The target is a CdiI immunity protein domain-containing protein from Cytophagales.

Target sequence: MSLEEQHPSLFQFFAGYFPEADLDGLTDVEVVADFKKKNPQQVVQETQTALKKIPKEDSVLQEIANEANRYFETTEDAWQWVQMIRVELEK

Starting nanobody, numbered sequentially along the chain: EVQLVESGGGLVQPGGSLRLSCVGSGRSLSDYSTGWYRQAPGQEPEFLARIETDGSTRYADSVKGRFTISRDLAKSTVYLQMDYLKPEDTAVYYCNALSRRLGYIAWGQGTQVTVSS

Modelled complex:
């Protein structure tokens, strides 16, 4: 079951804003800021809520990384990245 | 800005077929990943299918083998062919557009599909 099927709001966030951002020279922090600027607060809040529910499990973390076009050597690295993104989204 | 309009919904008997259209205006759908969702009353929206800008496709498990997403870029249109329809397919069907660079997401207003005797 794909990320979009399980977590549509997270798919749209990770797949919609991250995969080509490094080609424009944007950091991940800048991507999060851009998402918050471009979307209604309700969409941002839905994304925050969904991200809080993500367990530290390799399968879902790999799907998130894949949709964002990011590579992490370990589950722990992917988890730490996702948690950094969550903290930035909540600011 | 892209605007999306769905059409092709209606009443159909179980086992029947419908073809939905999602027409983009303002900008061409060639620049966007386009997906289909549906929502029944009191339910969360459900992902059905997506066609990426490179033409690759993906389907939810619940509709794989019955639904087919396709596109005609010259007409700025994405289609959802729905076969072997069941009463549980009754819902409002929405298309959306996703840019993997600009982050813009658009939704149509929806088209009703009702599968009933």
């Amino acid at each position: 079951m794909s990320l979009e099927e399980q977590h549509p709001s997270l798919f749209q966030f990770f797949a919609g804003y991250f995969p080509e951002a490094d080609l424009d020279g944007l950091t991940d922090v800048e991507v999060v800021a851009d998402f918050k600027k471009k979307n209604p607060q309700q969409v941002v809040q839905e994304t925050q809520t969904a991200l809080k529910k993500i367990p530290k499990e390799d399968s879902v973390l790999q799907e998130i990384a894949n949709e964002a076009n990011r590579y992490f050597e370990t589950t722990e690295d992917a988890w730490q990245w996702v948690q950094m993104i969550r903290v930035e989204l909540e600011k | 800005e892209v605007q999306l309009v769905e059409s092709g919904g209606g009443l159909v008997q179980p086992g029947g077929s419908l073809r939905l259209s999602c027409v983009g205006s303002g900008r061409s759908l060639s620049d966007y990943s386009t997906g289909w969702y549906r929502q029944a009353p009191g339910q969360e929206p459900e992902f059905l299918a997506r066609i990426e800008t490179d033409g690759s496709t993906r389907y939810a498990d619940s509709v794989k083998g019955r639904f087919t997403i396709s596109r005609d870029l010259a007409k700025s249109t994405v289609y959802l062919q729905m076969d072997y329809l069941k009463p549980e397919d009754t819902a409002v069907y929405y298309c959306n557009a996703l840019s993997r660079r600009l982050g813009y997401i658009a939704w149509g207003q929806g088209t009703q599909v009702t599968v009933s005797s």

All structures and effects on binding described here were computed, and none was measured in an experiment.

## Mutant 1

The first mutant combined p.Leu98Asn and p.Gly103Glu in the nanobody's CDR3. Leu98 had rested against the target's Phe11, while Gly103 had grazed the target's Gly16 and Tyr17.

Predicted affinity decreased sharply. The complex could not be modelled with confidence, so new contacts could not be assigned, nor the two mutations' effects separated.

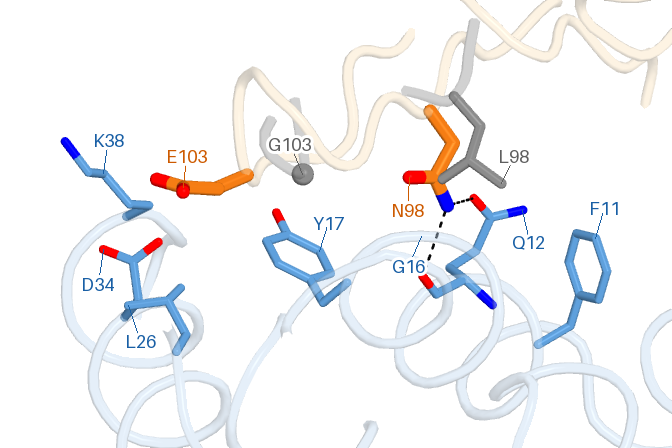
The sites of p.Leu98Asn and p.Gly103Glu with target Phe11, Gly16 and Tyr17, showing old side chains in gray, new ones in orange and target residues in blue. These views use one predicted model apiece and draw its polar contacts as dashes; the description keeps to bonds found in a majority of the models.

## Mutant 2

Next came p.Arg100Ile with p.Ile105Phe, also in CDR3. Arg100 had formed a hydrogen bond to the backbone of target Ala15 and a salt bridge with target Glu67. Ile105 had touched target Gln12.

The modelled interaction got much weaker. Ile100 met target Pro19 and Phe105 lay against target Phe11 and Gln12, while binder Arg101 lost its salt bridge to target Asp24. The added nonpolar contact apparently could not replace the lost polar bonds.

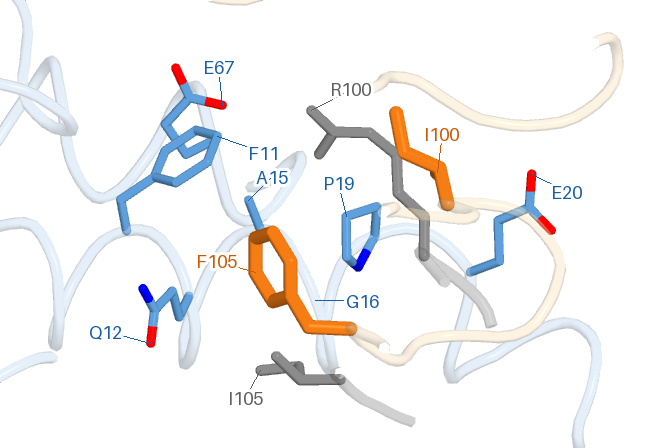
Mutations p.Arg100Ile and p.Ile105Phe with target Phe11, Gln12, Ala15, Pro19 and Glu67.

## Mutant 3

Here p.Leu98Thr replaced the leucine on target Phe11, and p.Ser99Arg replaced a serine that brushed target Gly16.

This pair ranked far worse than the starting design. Thr98 only skimmed target Gln12, and Arg99 added nothing to the faint Gly16 contact. Uncovering the aromatic ring was a plausible cost, though either mutation could have contributed.

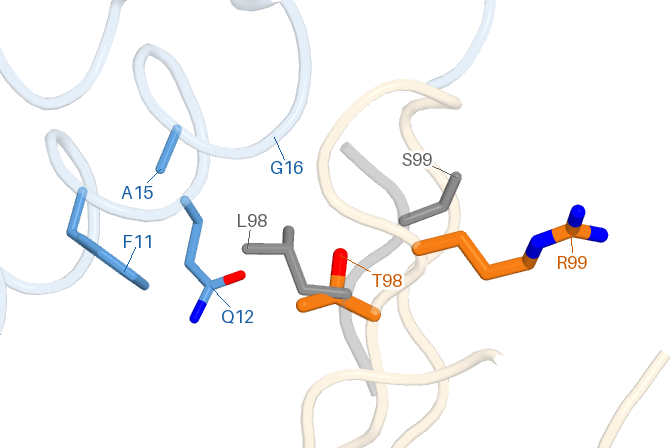
Mutations p.Leu98Thr and p.Ser99Arg with target Phe11, Gln12 and Gly16.

## Mutant 4

The conservative mutation p.Arg100Lys exchanged the arginine bonded to target Ala15 and Glu67 for another positive residue.

It was predicted to diminish binding. Lys100 kept the Glu67 salt bridge and touched target Ala15 and Pro19, but the hydrogen bond to the Ala15 backbone disappeared. Charge alone seemed insufficient to reproduce arginine's contribution.

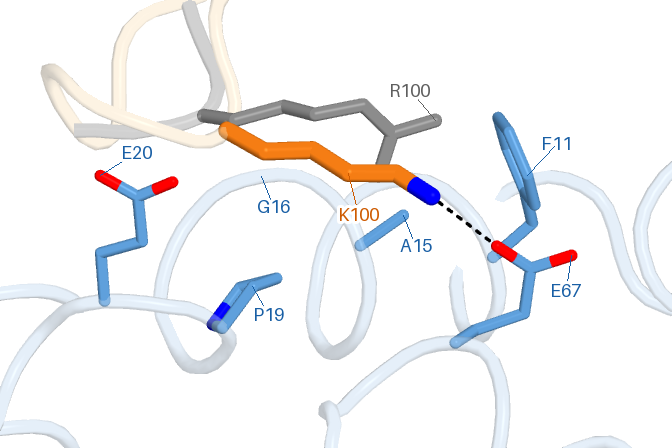
Mutation p.Arg100Lys with target Ala15, Pro19 and Glu67.

## Mutant 5

With p.Gly103Ile, a branched side chain replaced the glycine lying loosely by target Gly16 and Tyr17.

The change was computed to be strongly unfavorable. Ile103 made only marginal contact with Tyr17, which did not explain so large a loss. The loop may have needed glycine's conformational freedom.

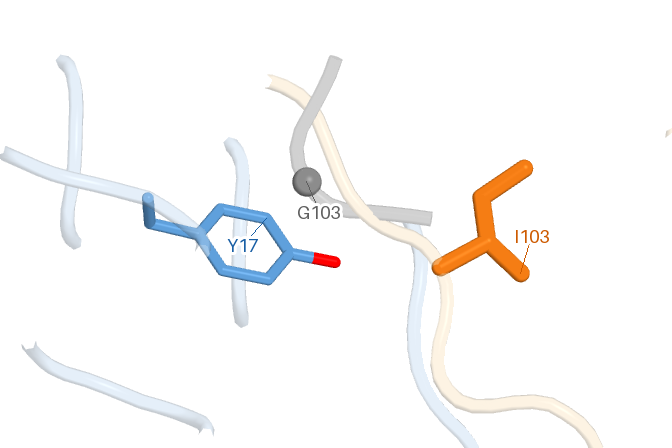
Mutation p.Gly103Ile with target Tyr17, the old binder overlaid on the new pose.

## Mutant 6

Mutation p.Leu98Trp enlarged the hydrophobic side chain that sat on target Phe11.

Predicted affinity fell steeply, and no reliable binding arrangement emerged. Tryptophan can stack with phenylalanine, but its rigid double ring may have been too big for the space leucine occupied.

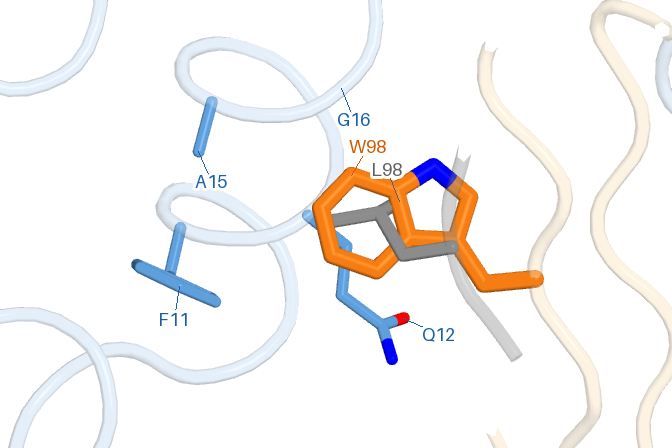
Mutation p.Leu98Trp with target Phe11, Gln12, Ala15 and Gly16.

## Mutant 7

In p.Arg100Leu, an aliphatic residue took the place of the arginine linking CDR3 to target Ala15 and Glu67.

The mutant ranked far worse. Leu100 leaned on target Pro19 and Glu20 but preserved neither polar bond. It probably kept the burden of a bulky side chain without arginine's compensating interactions.

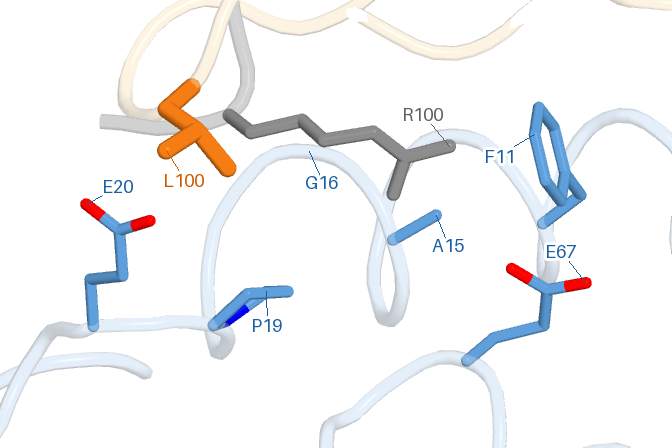
Mutation p.Arg100Leu with target Ala15, Pro19, Glu20 and Glu67.

## Mutant 8

Mutation p.Arg100Gly removed that side chain altogether, including the group bonded to target Ala15 and Glu67.

This was predicted to boost binding, and the mutant became the best design so far. Gly100 formed a main-chain hydrogen bond with the backbone of target Glu20. Without a side chain, the loop could probably settle closer to the target, which outweighed the lost bonds.

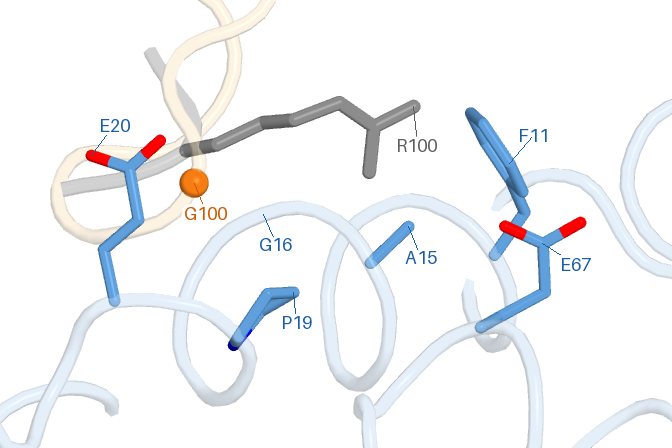
Mutation p.Arg100Gly with target Ala15, Glu20 and Glu67.

## Mutant 9

On the Gly100 background, p.Ile105Val shortened a side chain by one carbon. Ile105 had touched target Gln12 in the starting design but no longer had a consistent partner.

The modelled interaction got stronger. Val105 nestled against target Gly16 and Tyr17, suggesting that the smaller residue suited the adjusted loop. The best design so far now carried Gly100 and Val105.

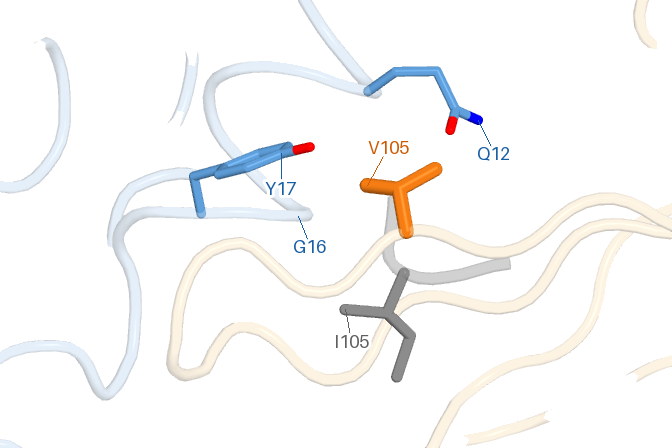
Mutation p.Ile105Val with target Gln12, Gly16 and Tyr17, the old binder overlaid on the new pose.

## Mutant 10

Mutations p.Gly100Leu and p.Arg101Ile were introduced together. Gly100 had made backbone hydrogen bonds with target Gly16 and Glu20. Arg101 had stretched across target Glu20, Leu23 and Asp24, forming a salt bridge with Asp24.

Predicted affinity dropped far below that of the best design so far. Both new residues made only glancing contacts, and binder Leu102 lost its backbone hydrogen bonds to target Asp24 and Lys38. Added bulk and lost charge may both have loosened the loop from this acidic patch.

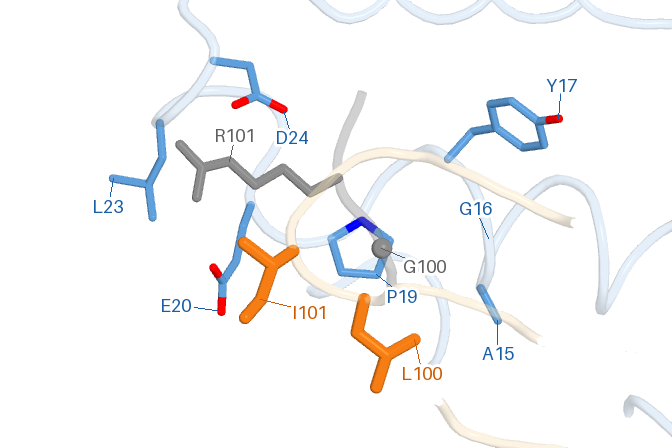
Mutations p.Gly100Leu and p.Arg101Ile with target Gly16, Glu20, Leu23 and Asp24.

## Mutant 11

This mutant paired p.Asn96Asp with the reversion p.Val105Ile. Asn96, in CDR3, had hydrogen-bonded to target Gln12, and Val105 had contacted target Gly16 and Tyr17.

The combination was computed to be highly unfavorable. Neither new residue held a lasting contact. Binder Gly103 gained a backbone bond to target Gly16, but hydrogen bonds from binder Tyr37 to target Gln12 and binder Leu102 to target Asp24 vanished. Isoleucine had already ranked below valine, and aspartate, lacking asparagine's donor group, may have added to the loss.

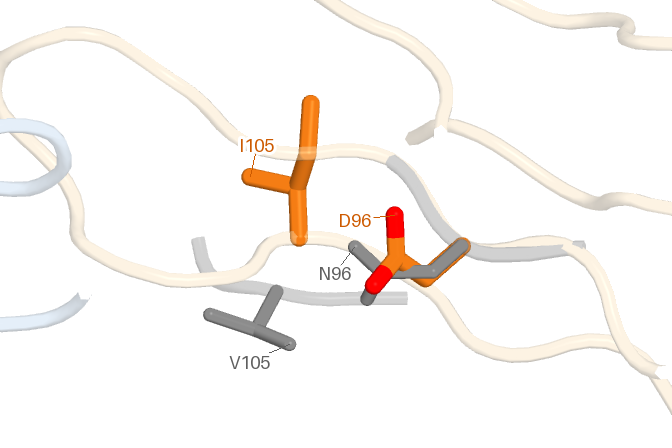
Mutations p.Asn96Asp and p.Val105Ile, the old binder overlaid on the new pose, with no target residue near enough to draw.

## Mutant 12

Mutation p.Leu98Thr, at the contact with target Phe11, was now joined by p.Gly103Arg. The Gly103 backbone had hydrogen-bonded to target Tyr17.

Together they were predicted to diminish binding, despite several new contacts. Thr98 hydrogen-bonded to target Gln12. Arg103 touched target Tyr17 and Leu26, formed salt bridges with Asp24 and Asp34, and bonded through its backbone to Lys38, whose like charge was close by. Binder Arg101 also gained a salt bridge to target Glu20.

However, the backbone bonds from binder Gly100 to target Glu20 and binder Leu102 to target Asp24 were lost. The new ion pairs apparently did not repay those losses and the missing Phe11 contact.

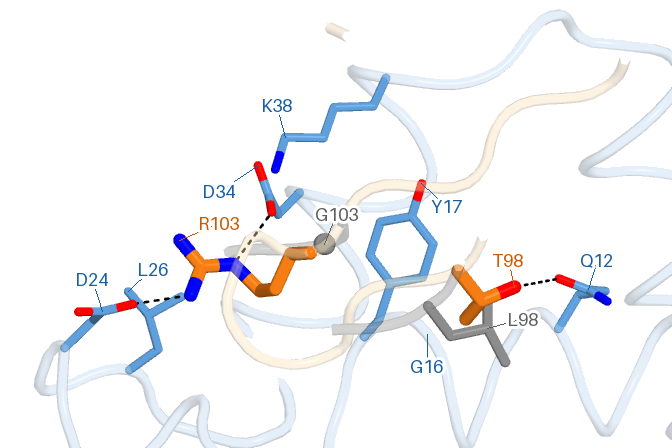
Mutations p.Leu98Thr and p.Gly103Arg with target Gln12, Tyr17, Asp24, Leu26, Asp34 and Lys38.

## Mutant 13

Mutation p.Asn96Phe replaced the hydrogen-bond partner of target Gln12, and p.Tyr104Thr replaced a CDR3 tyrosine that scarcely reached target Gly16.

The modelled interaction weakened greatly. Thr104 made a backbone bond with Gly16, but Phe96 only brushed target Glu4 and Gln12. In the binder's framework, Tyr37 shifted from target Glu4 toward Pro8 and Gln12, and Phe47 left target Glu5. The new ring may have crowded these neighbors, although its effect was not isolated.

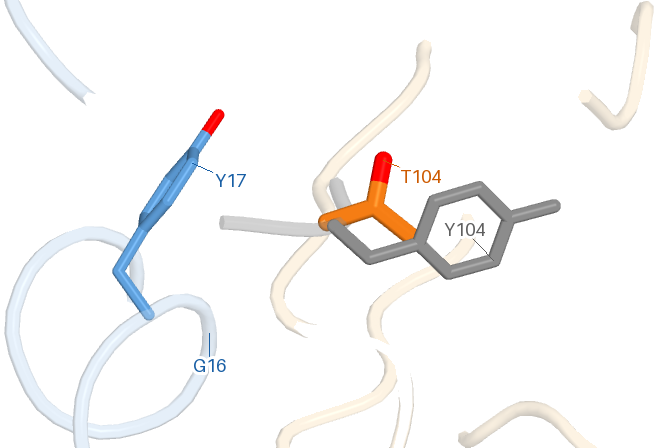
Mutation p.Tyr104Thr with target Gly16 and Tyr17.

## Mutant 14

With p.Gly100Lys, a long, positive side chain replaced the glycine whose backbone bonded to target Gly16 and Glu20.

Predicted affinity decreased. Lys100 touched target Pro19 and retained the Glu20 bond, but lost the one to Gly16. Binder Leu102 slipped off target Asp24, and its backbone bond to target Lys38 passed to binder Gly103. Again, a side chain at position 100 seemed to hinder the loop's close fit.

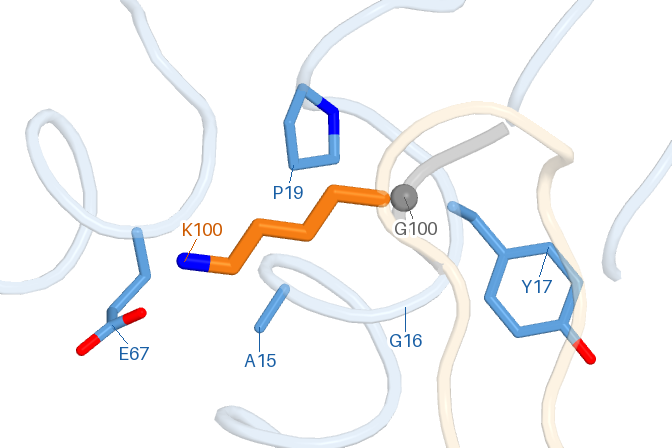
Mutation p.Gly100Lys with target Ala15, Gly16 and Pro19.

## Mutant 15

Mutation p.Leu98Lys put a charged residue where leucine had covered target Phe11.

It ranked far worse than the best design so far, and the binder's placement was too uncertain to assign contacts. Burying a charge in this nonpolar spot would probably be costly.

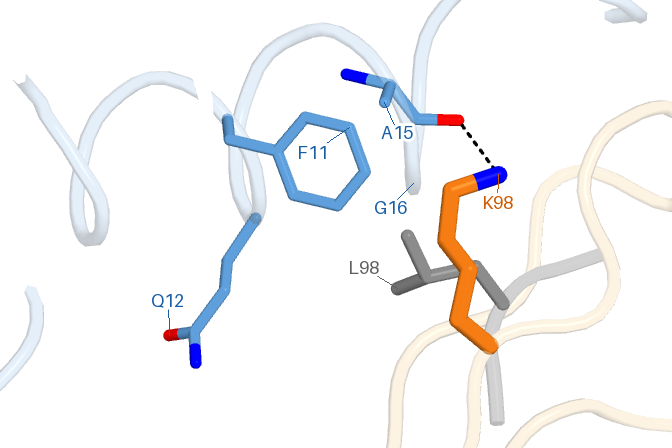
Mutation p.Leu98Lys with target Phe11, Gln12, Ala15 and Gly16.

## Mutant 16

This time p.Leu98Asn was made alone, exchanging the partner of target Phe11 for a polar residue of similar size.

The mutation was predicted to diminish binding substantially. Asn98 contacted target Gly16 instead of Phe11, and binder Leu102 lost its backbone bond to target Asp24. Together with the tryptophan, threonine and lysine mutants, this suggested that both leucine's shape and its hydrophobicity mattered.

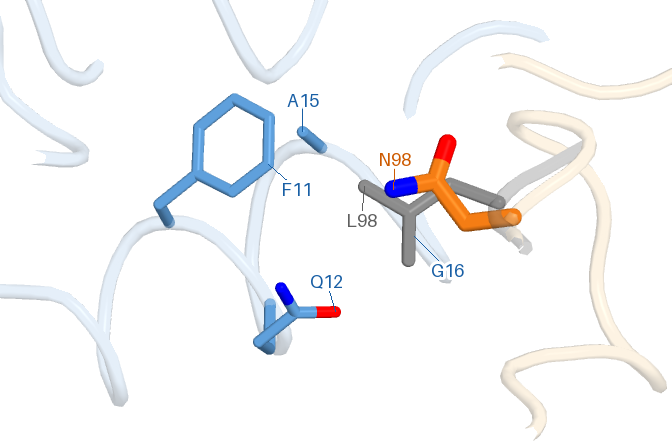
Mutation p.Leu98Asn with target Phe11 and Gly16.

## Mutant 17

Mutation p.Gly103Ala added a methyl group to the residue whose backbone bonded to target Tyr17.

The change was computed to be unfavorable. Ala103 touched Tyr17 without keeping the hydrogen bond, and binder Leu102 no longer lay against target Asp24. Even the smallest side chain appeared to disturb this part of the loop.

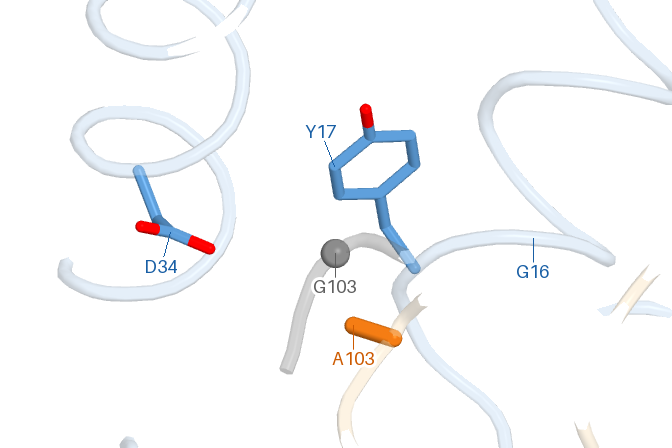
Mutation p.Gly103Ala with target Gly16, Tyr17 and Asp34.

## Mutant 18

In CDR2, p.Arg50His replaced an arginine that lay against target Glu4 and Phe11 and formed a salt bridge with Glu4.

Predicted affinity decreased markedly. His50 offered only a hydrogen bond to Glu4, and binder Tyr37 and Arg58 also lost contacts with that glutamate. Shorter and mostly uncharged, histidine probably could not hold this cluster together.

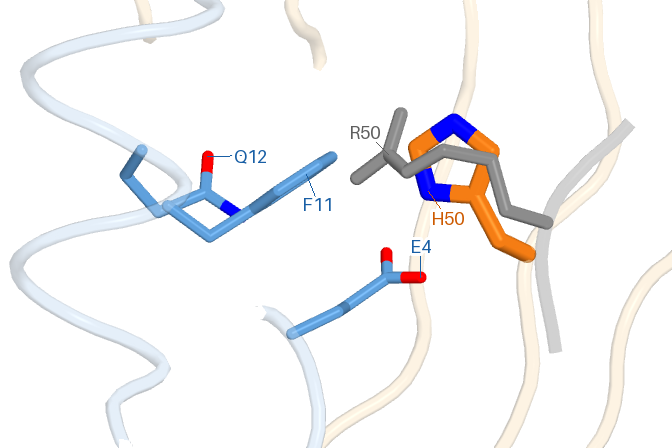
Mutation p.Arg50His with target Glu4, Phe11 and Gln12.

## Mutant 19

Mutation p.Thr34Val in CDR1 was combined with p.Tyr104Ala in CDR3. Thr34 had no persistent target contact, and Tyr104 had only grazed target Gly16.

The pair ranked better and was retained. Val34 stayed clear of the target, while Ala104 fitted against target Tyr17. Binder Arg101 gained a backbone bond with target Gly16, and binder Leu102 reached target Leu26 while losing its bond to Lys38. Removing the ring may have let the loop settle further, but an indirect contribution from Val34 could not be excluded.

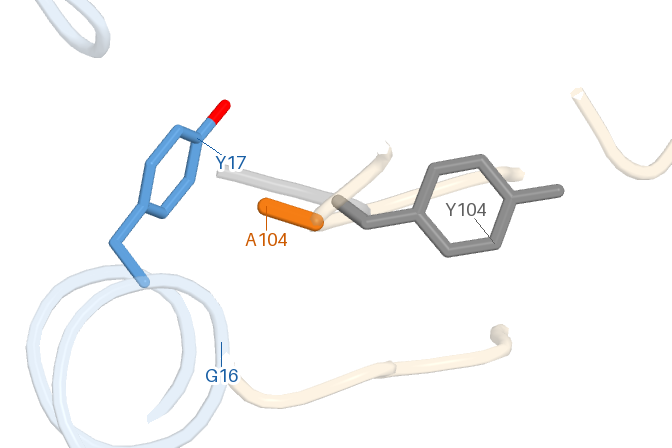
Mutation p.Tyr104Ala with target Gly16 and Tyr17.

## The resulting design

The best design overall carried p.Thr34Val, p.Arg100Gly, p.Tyr104Ala and p.Ile105Val. Its predicted affinity was far higher than at the start, and its interface was modelled with confidence.

Final sequence: EVQLVESGGGLVQPGGSLRLSCVGSGRSLSDYSVGWYRQAPGQEPEFLARIETDGSTRYADSVKGRFTISRDLAKSTVYLQMDYLKPEDTAVYYCNALSGRLGAVAWGQGTQVTVSS

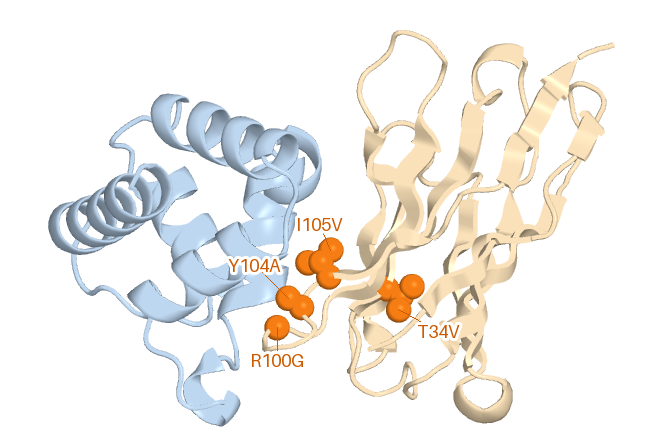
The final complex, with the target in pale blue, the binder in pale orange and the changed side chains as orange spheres.

Along the target's helical surface, the predictions favored long, positive side chains around Glu4, supplied by binder Arg50 and Arg58 and supported by Tyr37 and Phe47. Target Phe11 was best matched by leucine at binder position 98, and target Gln12 by hydrogen bonds from binder Asn96 and Tyr37. Of these binder positions, only 50, 96 and 98 were varied, and 96 never alone.

From target Gly16 to Asp24, the predictions favored a close approach by the CDR3 backbone. That meant glycine at binder positions 100 and 103, with Ala104 and Val105 presenting small nonpolar groups to target Tyr17. Binder Arg101 and the Leu102 backbone engaged target Asp24. The changes to avoid, by these predictions, were added bulk in this loop, polar or oversized replacements for binder Leu98, and loss of the arginine at binder position 50.